Mutating a minibinder against a DUF3806 domain-containing protein

The target, a DUF3806 domain-containing protein from Pseudomonadota: MTLDEEQLLARRQDGLEIFYKELMPVLVDFVDRLGIRPPHEVLNHAEQFAPYLETALADLEPADEDDRVWLTARVAYFVGEYFVQKYKGCWLVNDVKGSKSFARYVVGRFSKFPNGELMIDPFEVSFAFVGSARPRKLGDFLNEVDDSVVKAATLH

The starting 73-residue minibinder: MKESSSEQLKRLSKIRFRAFRWFVKKNLSEEELDDEERELRLATLESIYKVFLRRAAELLSLLDEEEEEEEEQ

The binder laid two helices on the target. The first ran across target Leu16, Glu17, Tyr20, Lys21, Met24 and Pro25, with its N-terminal end against Leu92 and Arg109. The second met target His40, Glu41, Leu43, Asn44 and Gly89. All structures and binding effects described here were computed, not measured. Each candidate was made from the best design so far and compared with it.

1. V51W was predicted to bind more tightly and was kept. In the binder's second helix, valine had rested on target Leu43. Tryptophan reached target Met24 and made a backbone hydrogen bond with Asn44. The larger ring probably covered this hydrophobic surface better.

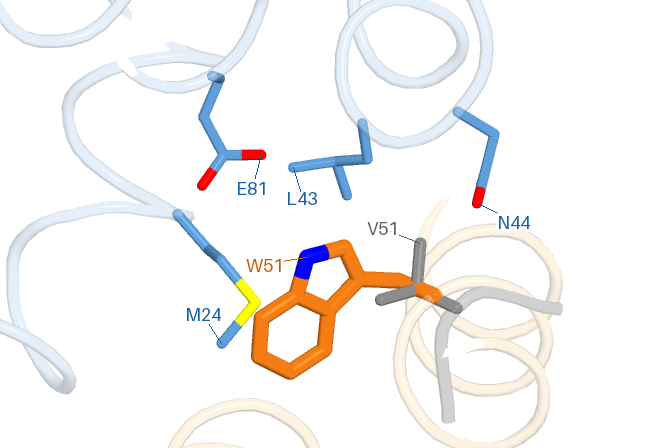
V51W near target Met24, Leu43, Asn44 and Glu81, with the old side chain gray, the new one orange and target residues blue. Each close-up shows one of several predicted models, with close polar atoms joined by dashes; the description keeps to bonds found in a majority of the models.

2. With S47A, predicted binding was reduced, so serine stayed. Alanine, on the second helix, preserved the packing against target His40 and the backbone hydrogen bond with Asn44. It lost serine's hydrogen bonds to His40, suggesting that the hydroxyl was useful here.

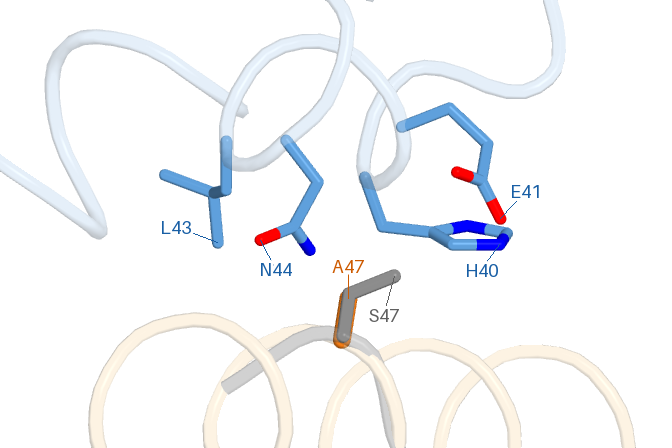
S47A beside target His40, Glu41, Leu43 and Asn44.

3. L40E improved predicted binding and was carried forward. This second-helix leucine had only grazed target Pro39 and His40, and glutamate made no lasting contact. A charged side chain may have suited an exposed position better, although the contacts offered no clear explanation.

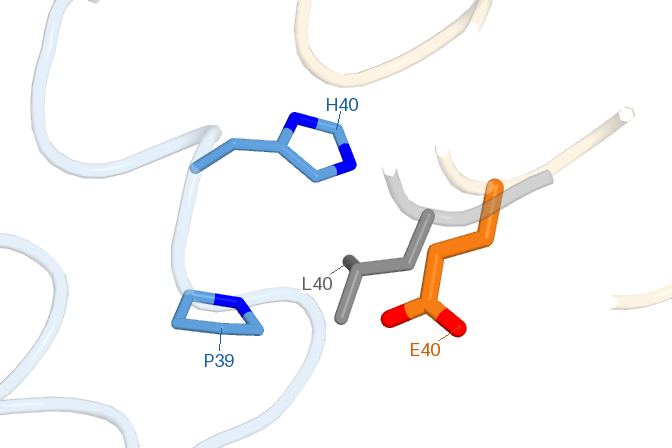
L40E near target Pro39 and His40.

4. F23D greatly reduced predicted binding and was dropped. The first-helix phenylalanine had sat against target Met24, Pro25 and Leu43; with aspartate, no reliable complex could be modelled. A short, charged side chain was presumably a poor substitute on so nonpolar a patch.

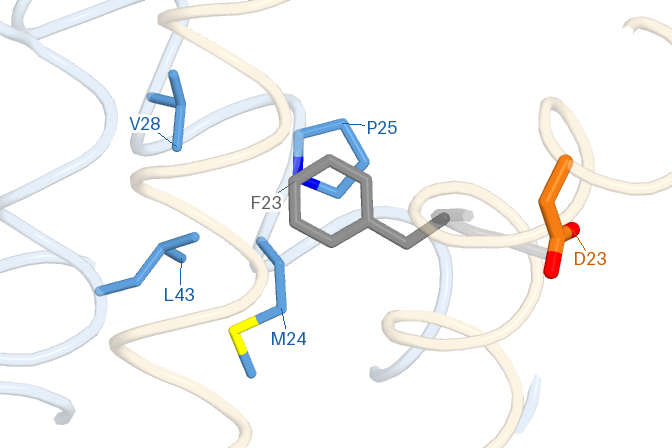
F23D, laid onto the earlier design's pose, with target Met24, Pro25, Val28 and Leu43.

5. R54T was predicted to bind more tightly and joined the design. The second-helix arginine had packed against and hydrogen-bonded to target Asn44, whereas threonine had no steady partner. Meanwhile binder Arg55 gained packing on target Lys88 and a hydrogen bond to the Gly89 backbone. Shortening one arginine may have let its neighbor settle.

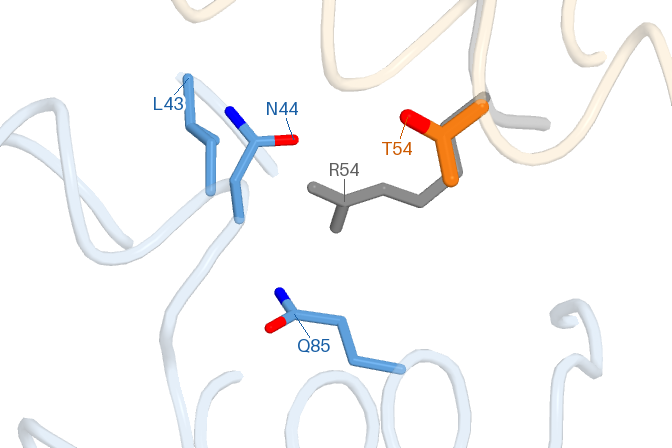
R54T near target Leu43, Asn44 and Gln85.

6. Predicted binding fell sharply with Q8M, which was discarded. Early in the first helix, glutamine had hydrogen-bonded to target Arg109. Methionine merely packed there, and the binder shifted, losing hydrogen bonds to target Gln13 and His40. The arginine seemed to favor a polar partner at this position.

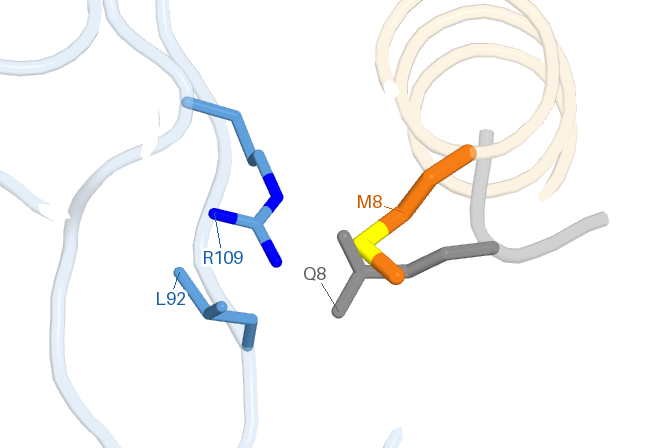
Q8M beside target Leu92 and Arg109.

7. A43T was predicted to bind much more weakly and was not kept. The second-helix alanine had just brushed target His40, and threonine held no stable contact. The binder moved, giving up hydrogen bonds to target Gln13, His40 and Arg109. Threonine's branching may have fitted the helix poorly, but the local contacts did not explain so large an effect.

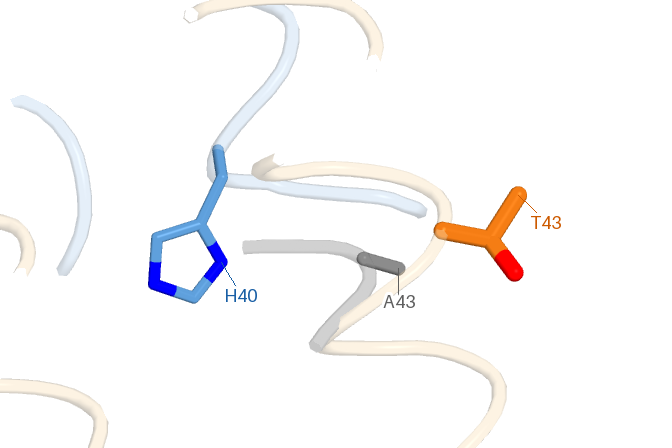
A43T next to target His40.

8. K50M reduced predicted binding, so lysine remained. It had reached from the second helix to pack on target Asn44, a contact methionine did not maintain. The pose shifted, and hydrogen bonds to target Gln13, His40 and Arg109 were again lost. Lysine was perhaps the better match for this polar edge.

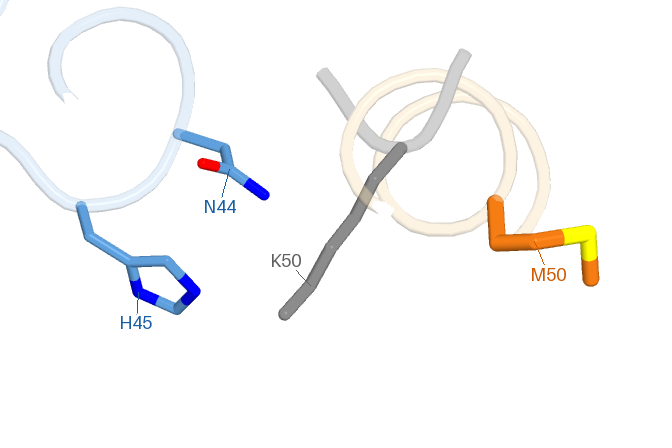
K50M near target Asn44 and His45.

9. For F23Y+R55Q, predicted binding was greatly reduced, and neither mutation was retained. Binder Tyr23 kept phenylalanine's contacts and added target Val28 and His40. Binder Gln55 scarcely reached target Lys88, whereas arginine had hydrogen-bonded to Ser111 and the backbone of Lys88, Gly89 and Arg109. The pose also shifted. Losing that network was a plausible cause, but the two effects could not be separated.

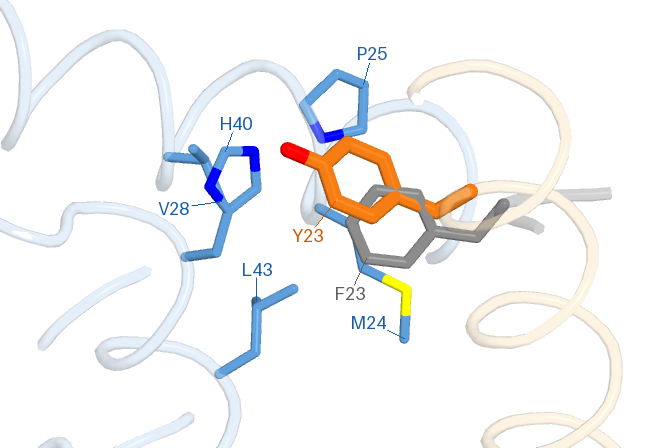
F23Y among target Met24, Pro25, Val28, His40 and Leu43.

10. R18W+E58P was predicted to bind far more weakly and was set aside. No convincing bound arrangement emerged. Binder Arg18, on the first helix, had formed a salt bridge with target Glu17, and binder Glu58, on the second, another with target Lys88. Both charges were removed, and proline could also have disrupted its helix, so neither mutation could be singled out.

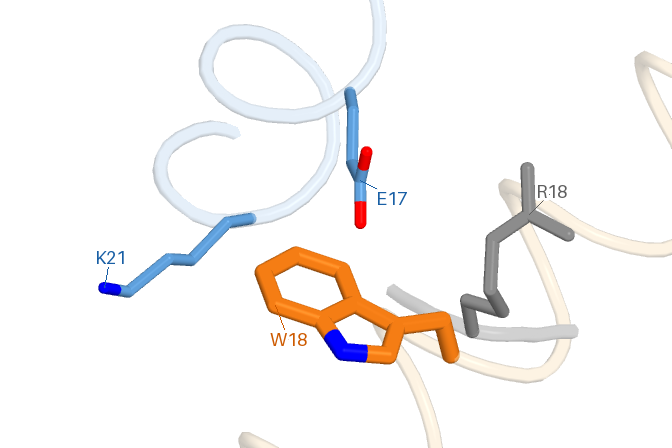
R18W near target Glu17 and Lys21.

11. W51Y+E58R brought a large reduction in predicted binding and was rejected. Binder Tyr51 kept target Met24, gained Leu43 and hydrogen-bonded to Glu81, but lost tryptophan's contacts with Tyr20 and Asn44. Binder Arg58 replaced the salt bridge to target Lys88 with a hydrogen bond to its backbone. The smaller ring, the positive charge beside a lysine, or both may have been responsible.

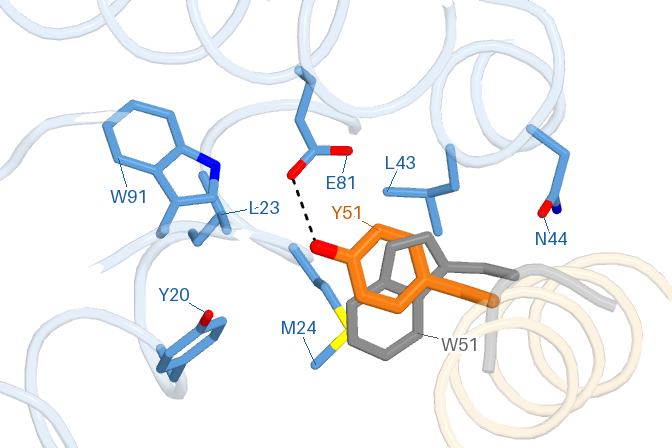
W51Y among target Tyr20, Met24, Leu43, Asn44 and Glu81.

12. L12F was predicted to bind much more weakly and went no further. The first-helix leucine had fitted against target Cys90 and Leu92. Phenylalanine touched Tyr20, Cys90 and Trp91 instead, and the binder shifted, losing contacts with target Asn44 and a hydrogen bond to Arg109. The ring was probably too bulky for this spot.

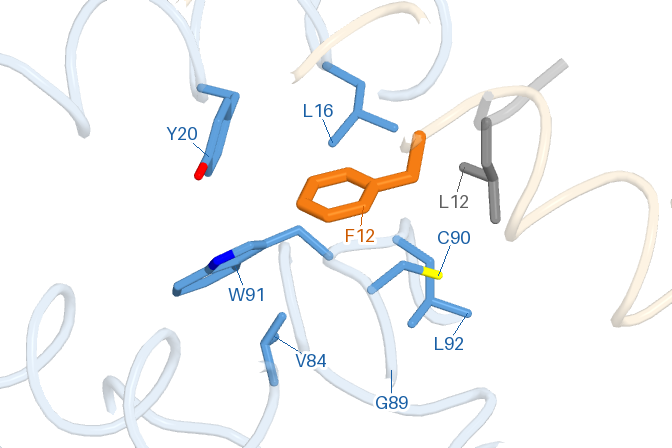
L12F among target Tyr20, Cys90, Trp91 and Leu92.

13. With L12I+R18I, predicted binding improved, and both mutations were adopted. Binder Ile12 kept target Cys90 but let go of Leu92. Binder Ile18 still packed on target Glu17, without the salt bridge. Nearby, binder Arg16 gained packing on target Cys90 and a hydrogen bond to the Gly89 backbone. The first helix may have seated better, though neither mutation could be credited alone.

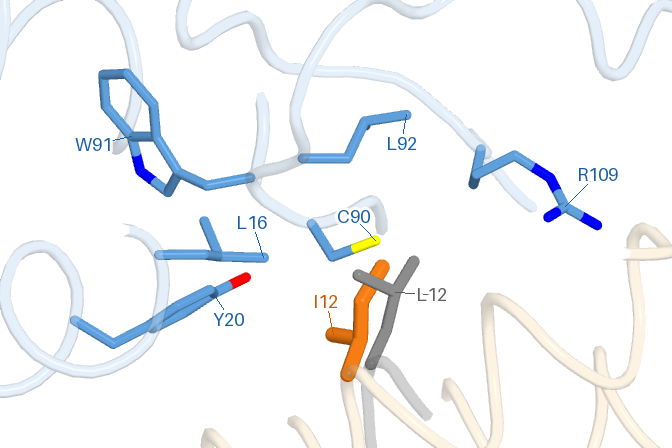
L12I among target Leu16, Tyr20, Cys90, Trp91 and Leu92.

14. S47A, made on this newer background, left predicted binding essentially unchanged and was not adopted. Alanine again lost the hydrogen bond to target His40 while keeping the packing there and the backbone bond with Asn44. This time binder Thr44 picked up a hydrogen bond to the histidine, which may have compensated.

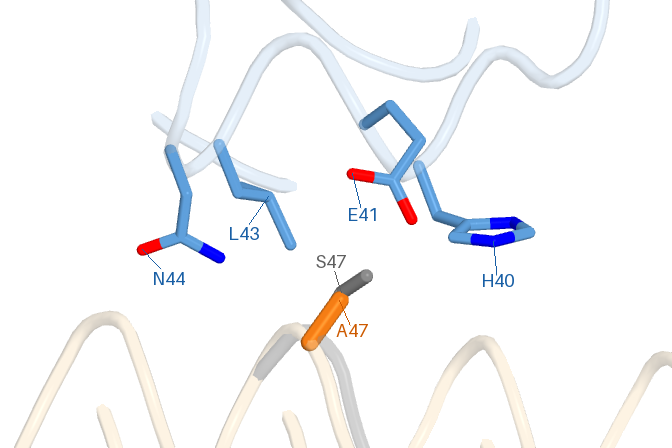
S47A beside target His40, Glu41, Leu43 and Asn44.

15. I15F was predicted to bind more weakly, so isoleucine stayed. Both side chains lay on target Leu16, Glu17 and Tyr20. With phenylalanine, however, binder Arg16 and Ala19 lost their packing on target Cys90 and Lys21, respectively. The extra bulk may have nudged this stretch of the first helix away.

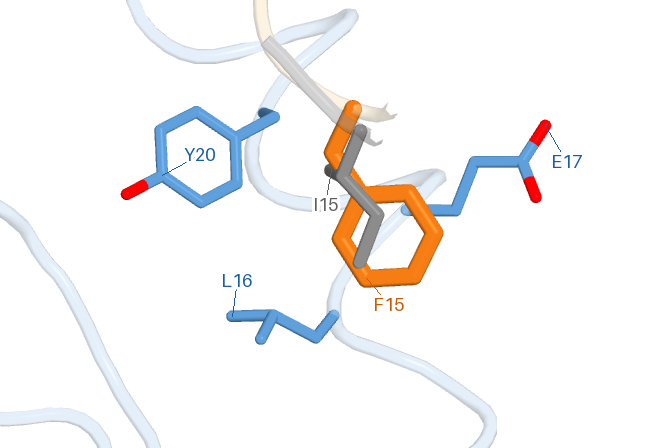
I15F against target Leu16, Glu17 and Tyr20.

16. Predicted binding was about the same with W22Q, and tryptophan was retained. Glutamine packed from the first helix onto target Lys21, as tryptophan had, suggesting that this contact did not need an aromatic ring.

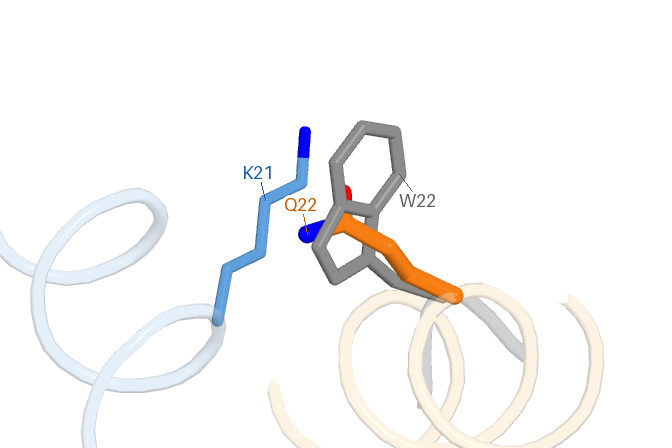
W22Q beside target Lys21.

The best design overall was candidate 13, carrying L12I+R18I+L40E+V51W+R54T. It was predicted to bind much more tightly than the starting design, with a confidently modelled interface.

Its sequence: MKESSSEQLKRISKIRFIAFRWFVKKNLSEEELDDEEREERLATLESIYKWFLTRAAELLSLLDEEEEEEEEQ

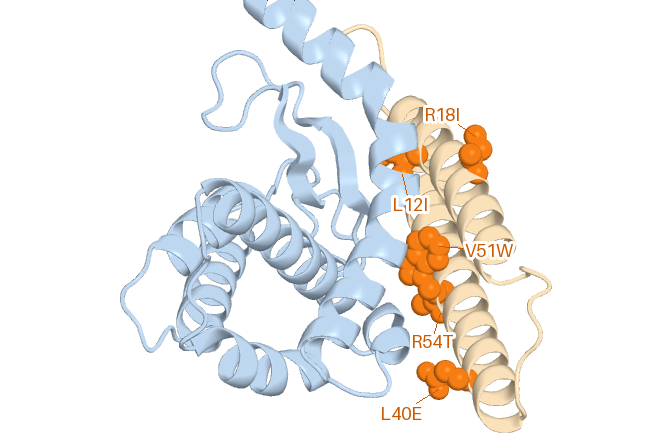
The whole final complex, with the target pale blue, the binder pale orange and side chains differing from the start as orange spheres.

For this target, the predictions favored a hydrophobic center with side chains of the right size. That meant binder Phe23 over target Met24, Pro25 and Leu43, and binder Trp51 against target Met24. Binder positions 12 and 15, facing target Cys90 and the Leu16–Tyr20 surface, did better with aliphatic side chains than with phenylalanine.

Around that center, the predictions favored polar partners: binder Gln8 for target Arg109, binder Lys50 beside target Asn44, and a hydrogen bond to target His40 from binder Ser47 or possibly Thr44. Binder Arg55 and Glu58, near target Lys88, also looked worth keeping, although they were changed only in pairs with other positions. Binder positions 40 and 54 did better with glutamate and threonine that made no steady contact, while position 22 tolerated glutamine and position 18 did not require its salt bridge. The changes to avoid in the binder were aspartate at 23, phenylalanine at 12 or 15, methionine at 8 or 50, and threonine in place of the small Ala43.